Phospholipase A2 and an 86-residue minibinder, one round at a time

The target is phospholipase A2 from Laurasiatheria, possibly one domain of it: MKGLFMLAWLLACSVPAVPGSLLDLKSMIEKVTGKPALKSYGFYGCHCGWGGRGTPKDGTDWCCWKHDRCYAQLETQDCDVLTQAYRYRVAWGFVICEHGSRCQRQLCACDQKFVYCLKRNMRSYNPLYQYFPNFLCT
The minibinder we start from: QESSKEKIEELIKELNELIKEGKFEEAQQAIKMFMKEFPDPEQEEIILKIISRFMKMQKKFESLESFEFIFEFEEDDEEFDEEDKQ
Both the structures and the effects on binding described here are computed by a structure prediction model; none has been measured in a laboratory.

Begin with position 54, in the binder's helix 3. What happens if a large aromatic side chain gives way to a smaller, greasy one, F54L? The mutant is expected to be a stronger binder, so it becomes the parent sequence. F54 lies against the target's W50, and L54 still does. Around it, the binder's F24, A27 and Q58 now reach W50 too, perhaps because the smaller leucine leaves them room. There is a price: K32 loses a hydrogen bond to the backbone of F43, M35 loses Y131, and E44 sits less closely against K26.

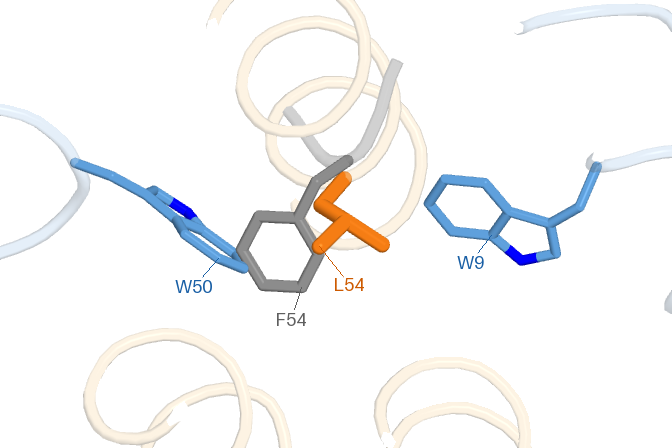
Binder mutation F54L, with the old side chain in gray, the new one in orange and the target's W9 and W50 in blue. In every panel, a dashed line is a polar contact in that particular model; the text counts only contacts that most of the models share.

Now take two lysines, one in helix 2 and one in helix 3, and make both leucine: K32L/K59L. Can grease stand in for charge here? The pair is expected to hurt badly, and the parent sequence stays. In the parent, K32 lies against the target's F43, Y131 and F132 and hydrogen-bonds to N134 and to the backbone of F132, while K59 forms a salt bridge with E75. With both leucines in place, the model no longer gives a reliable placement for either side chain. Leucine can form neither hydrogen bonds nor salt bridges, which probably matters, though the round can't divide the blame between the two positions.

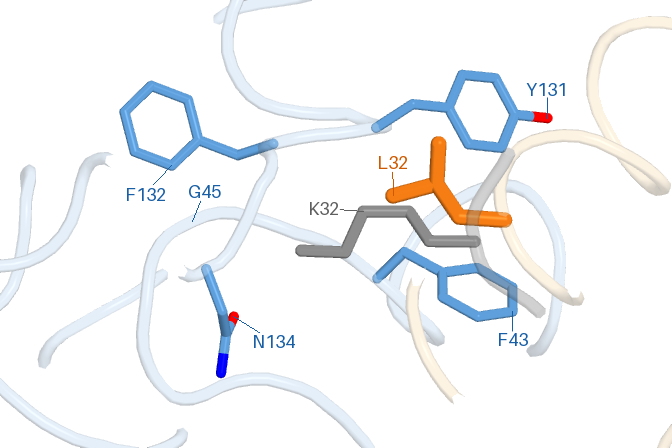
Binder mutation K32L beside the target's F43, G45, Y131, F132 and N134.

What if N16 in helix 1 turns greasy while E44 in helix 3 gives up its charge, N16V/E44S? This double mutant is expected to be a weaker binder, and it is set aside. N16 has no steady contact in the parent, whereas V16 touches the target's G3, M6 and L7. E44 forms a salt bridge with K26 and rests on L38; S44 keeps only a faint contact with L38. The binder also shifts, and Q58 leaves W50. A likely reason is the loss of a negative charge near the basic K26, but the mutations were not tried apart.

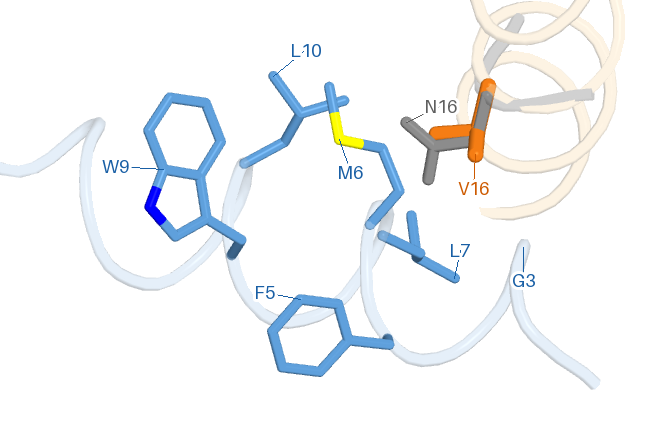
Binder mutation N16V near the target's G3, F5, M6, L7, W9 and L10.

Consider four mutations spread over three helices: I12F in helix 1, I31L and K36A in helix 2, and L48V in helix 3. Does reshaping this many side chains improve the fit? It is expected to hurt, so the parent sequence stands. F12 finds no steady contact, just like I12. L31 keeps the target's F43 and W50, and A36 keeps Y131. V48 trades V18 for L22 and L38. Elsewhere, F24 and Q58 lose W50, and K49 loses V18. The smaller side chains at 36 and 48 may cover the target less well, but no single mutation can be blamed.

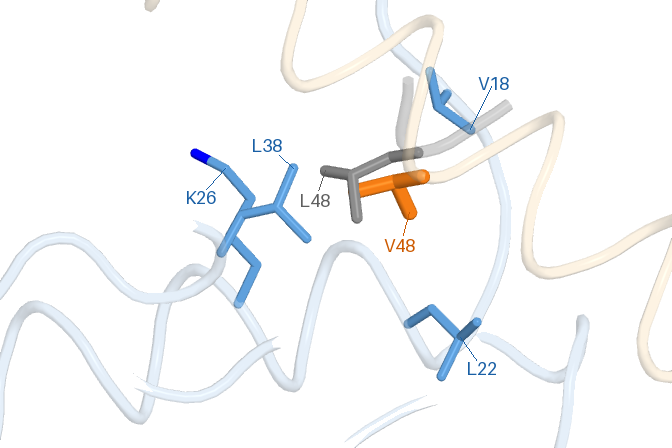
Binder mutation L48V near the target's V18, L22, K26 and L38.

Suppose four polar or charged residues all become greasy or aromatic: N16F, E25V, K32W and E45M. Is a greasier face a better one? This version is expected to be a much weaker binder, and it goes no further. The parent's E25, in helix 2, pairs with the target's R53 and touches N134, and K32 has its hydrogen bonds to N134 and the backbone of F132. N16 has no steady contact, and E45 only grazes V18. None of the four replacements is placed reliably. Valine cannot pair with R53, nor can tryptophan supply lysine's charge, and either loss could contribute.

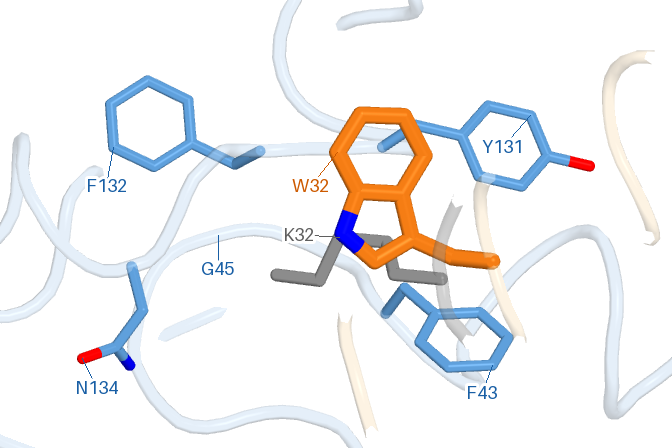
Binder mutation K32W beside the target's F43, G45, Y131, F132 and N134.

Position 27, in helix 2, holds a small alanine. Would a bigger greasy residue do more there, as in A27L? Alone, this mutation is expected to hurt, so the parent sequence is kept. Both A27 and L27 touch the target's W50, but the binder shifts around the leucine. F24 and Q58 come away from W50, and E25 loses its salt bridge with R53. K32 regains the backbone of F43, M35 regains Y131 and E44 regains its contact with K26, evidently without making up the difference. The simplest inference is that leucine is too bulky for this spot.

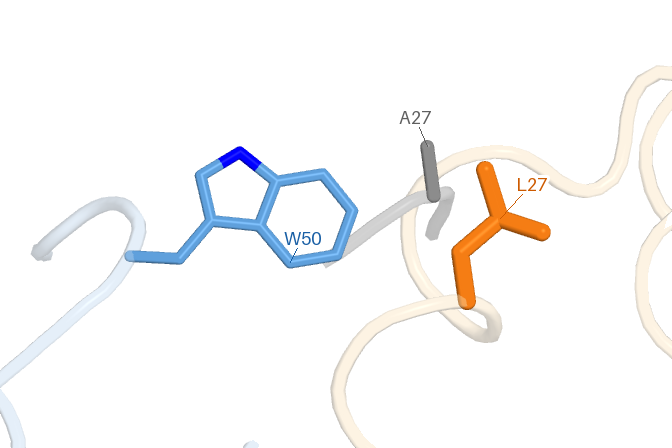
Binder mutation A27L beside the target's W50.

What about N16V/I31F/K36A/K56E, which puts an aromatic ring at 31 and a negative charge at 56? The combination is expected to be a weaker binder, and the parent sequence remains. V16 only grazes the target's A12. F31 holds on to F43 and W50, and A36 to Y131. At position 56, in helix 3, lysine rests on L82 while glutamate scarcely meets it. The binder shifts: K32 gains hydrogen bonds to the backbones of F43 and G45, and M35 gains Y131, but F24 leaves W50 and I51 leaves F43. A short, charged glutamate probably suits greasy L82 poorly, though that is only one of four changes.

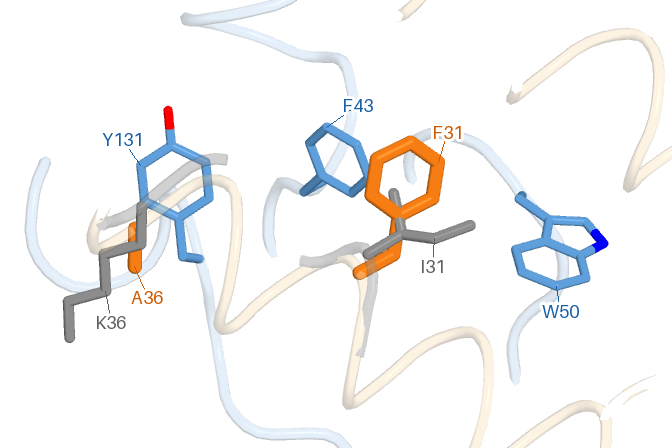
Binder mutations I31F and K36A near the target's F43, W50 and Y131.

Return to N16 and change nothing else. Does the slightly longer N16Q find something useful? It is expected to bind about as well as before, so the parent sequence is unchanged. Q16 does touch the target's G3 and L7, where N16 had no steady contact. Those contacts seem to add little, and nothing in them says why.

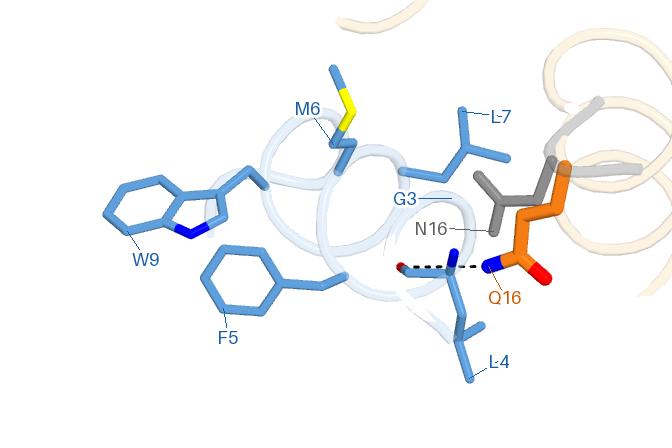
Binder mutation N16Q near the target's G3, L4, F5, M6, L7 and W9.

Can the interface take more bulk in both main helices at once, with A27V in helix 2 and I47W in helix 3? The pair is expected to hurt, and it is not carried forward. V27 stays on the target's W50, but W47 has only a slight contact with L38, where I47 sat firmly. The binder shifts, I31 loses both F43 and W50, and Q58 loses W50. New contacts do appear, from E44 to the backbone of K39 and from I51 to L38. Both new side chains are larger than the old ones, so crowding is a fair guess, though not one assigned to either position.

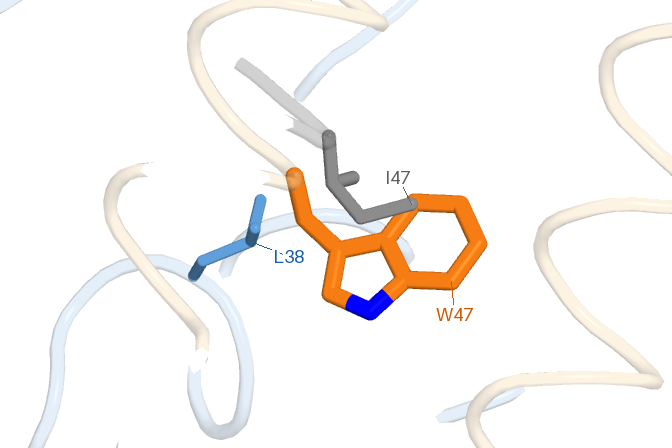
Binder mutation I47W beside the target's L38.

Next come two changes in helix 3: E44D, which shortens an acid, and S52Q, which lengthens a polar side chain. What do they do together? They are expected to help, and the double mutant becomes the parent sequence. D44 keeps the target's L38 but loses the salt bridge with K26, and it no longer crowds the binder's own E30 with like charge. S52 touched P19; Q52 instead meets L22 and hydrogen-bonds to the backbone of L82. As the binder shifts, E45 gains L23, and L48 swaps V18 for L22. Glutamine's greater reach is a plausible reason for the gain, although the mutations were not separated.

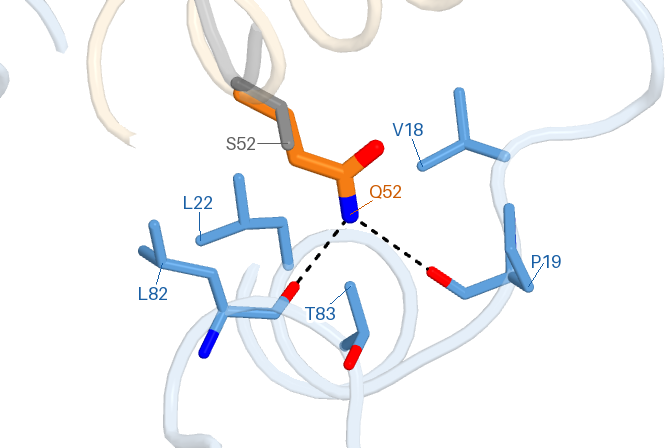
Binder mutation S52Q near the target's V18, P19, L22, L82 and T83.

Does a position far from the interface matter? D84I, in helix 4, puts the question simply. It is expected to make almost no difference, and the parent sequence stays. Neither D84 nor I84 has a steady contact with the target. N16 picks up L7, but that has no evident effect. A residue that touches nothing has little direct say in binding.

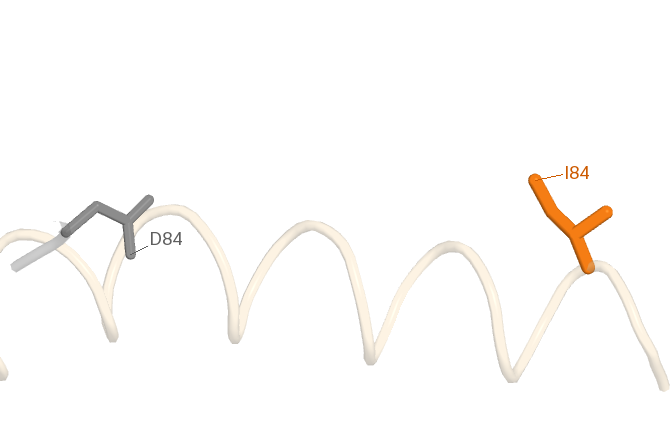
Binder mutation D84I, with the old binder laid onto the new pose and no target residue close enough to be drawn.

Suppose D44 loses its charge while K59 keeps its own in a different shape, D44T/K59R. Is that a fair exchange? The pair is expected to hurt badly, so the parent sequence holds. Yet R59 keeps the salt bridge with the target's E75 and adds L82, and T44 touches both K26 and L38. The one listed loss is E45's contact with L23. Removing a negative charge near K26 may contribute, but the contacts don't explain so large a drop.

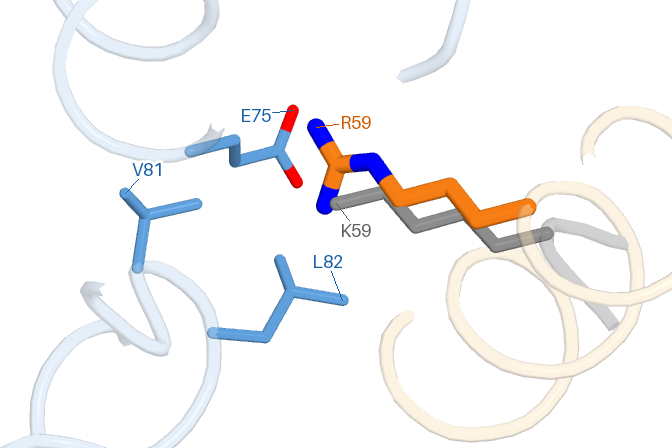
Binder mutation K59R near the target's E75, V81 and L82.

Q28, in helix 2, is polar but lies against a tryptophan. Would a greasy residue serve better, as in Q28V? This single mutation is expected to make a much weaker binder, and the parent sequence stays. V28 still touches the target's W50, but A27 and I31 both lose W50, and I51 loses F43. M35 gains Y131 in return. Valine is shorter than glutamine and cannot hydrogen-bond, so it may support this surface less well.

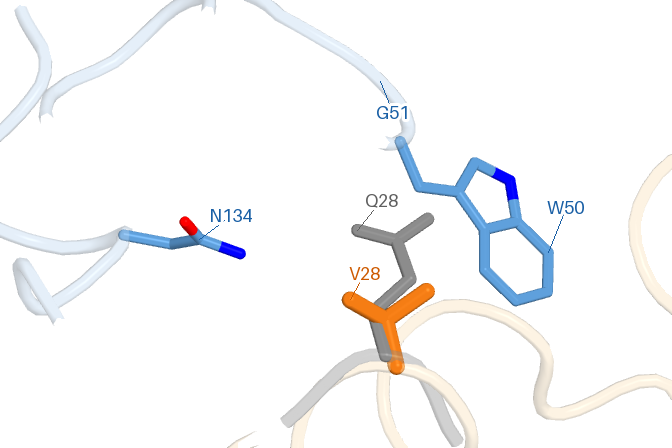
Binder mutation Q28V near the target's W50, G51 and N134.

Now four mutations at once: P39D and F80L in loops, E45N and K56I in helix 3. What do they add up to? Together they are expected to give a stronger binder, and this version becomes the parent sequence. Positions 39 and 80 have no steady contact before or after. E45 touched the target's L23, while N45 hydrogen-bonds to K26. K56 rested on L82 and T83, and I56 keeps L82. Greasy isoleucine is a natural partner for L82, which may be part of the answer, but the round does not isolate it.

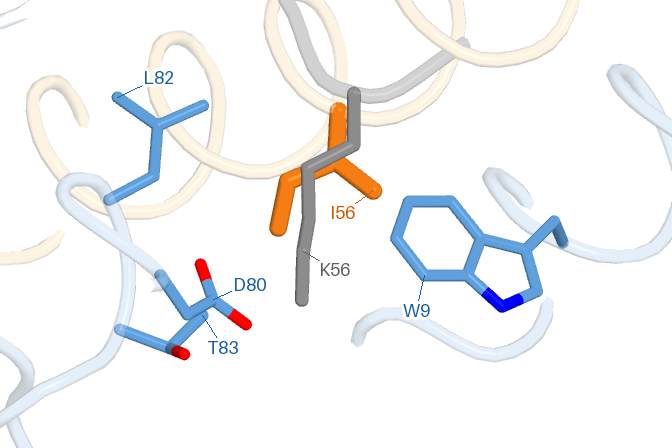
Binder mutation K56I near the target's W9, D80, L82 and T83.

Can the greasy contacts be refined further with M35I, R53F, L54M and I56M? The set is expected to hurt, and the parent sequence is kept. I35 still meets the target's L38 and F43, but the hydrogen bond from M35's backbone to K39 is gone. R53 hydrogen-bonds to the backbone of C13; F53 touches A8 and W9 instead. M54 covers W9 as well as W50, and M56 trades L82 for T83. The binder shifts, and Q29 loses the backbone of N134, K32 loses F132 and I51 loses F43. Phenylalanine cannot replace arginine's hydrogen bond, a likely cost among several possible ones.

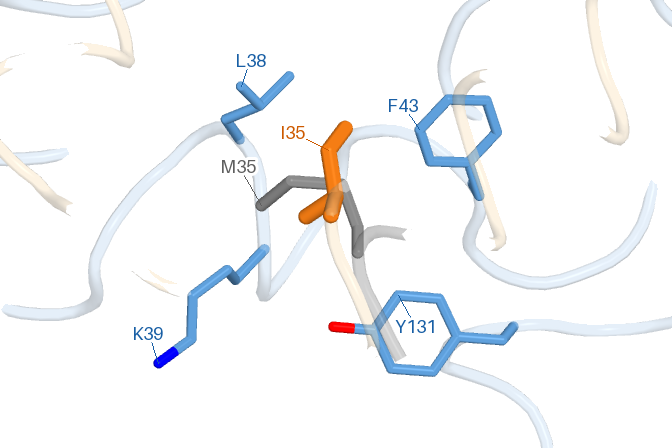
Binder mutation M35I near the target's L38, K39, F43 and Y131.

Finally, try E25F, N45Q, M55Q and E68V, which trade polar for greasy in some places and the reverse in others. Where does that leave the binder? It is expected to be weaker, so the parent sequence stands. F25 has no steady contact, and the salt bridge with the target's R53 is lost. Q45 touches L23 but gives up the hydrogen bond to K26. Q55 still meets W50 and L82, and position 68 touches nothing either way. F24 and A27 leave W50, and Q29 loses the backbone of N134. Losing E25's charge opposite R53 is a reasonable suspect, but not a proven one.

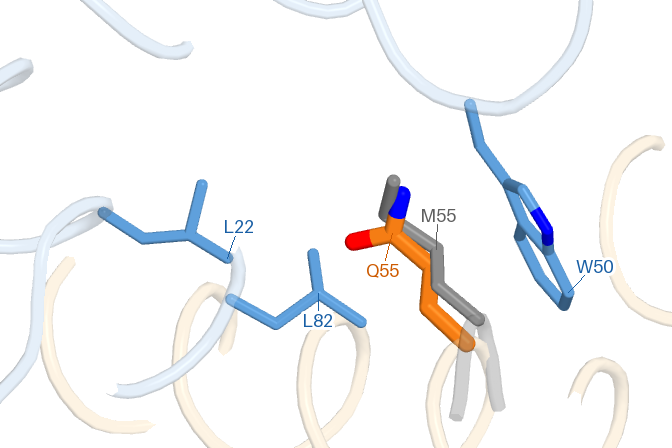
Binder mutation M55Q near the target's L22, W50 and L82.

The best design overall is therefore the one carrying F54L/E44D/S52Q/P39D/E45N/K56I/F80L, and it is expected to be a much stronger binder than the starting design.
The final sequence: QESSKEKIEELIKELNELIKEGKFEEAQQAIKMFMKEFDDPEQDNIILKIIQRLMIMQKKFESLESFEFIFEFEEDDEELDEEDKQ

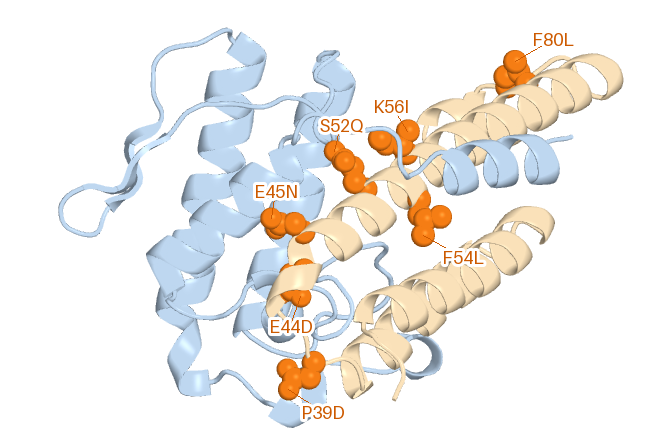
The whole final complex, with the target in pale blue, the binder in pale orange and the side chains that differ from the start as orange spheres.

So what does this target want, as far as the predictions go? They favor a binder whose helices 2 and 3 carry the interface, with the target's W50 as a central landmark. Around it, keep position 27 small: leucine alone is expected to hurt, and valine fares no better in company. Keep Q28, whose change to valine is costly by itself. Leucine at 54 is favored over phenylalanine, the clearest gain because it was tested alone. I31 also serves W50 and F43, and neither leucine nor phenylalanine there came with a gain.

Charged and polar side chains matter at the edges. The predictions favor lysine at 32, near F43, Y131, F132 and N134, and an acid at 25 to face the target's R53. They favor a basic residue at 59 to face E75, with lysine the safer choice since arginine came with a large, unexplained loss. An acid at 44, near K26 and L38, looks better than serine or threonine, and glutamine at 52 and asparagine at 45 belong to improved designs. Each of these rests on mutations made in company, so each is a lead and not a settled rule.

Along L38 and L82, moderate greasy side chains are favored: isoleucine at 47 rather than tryptophan, and isoleucine at 56 rather than glutamate, again with other changes present. What should you avoid? Extra bulk near W50, grease in place of the lysine at 32, and faith in contact counts alone. N16Q gained contacts and little else, and D84I, far from the target, changed almost nothing.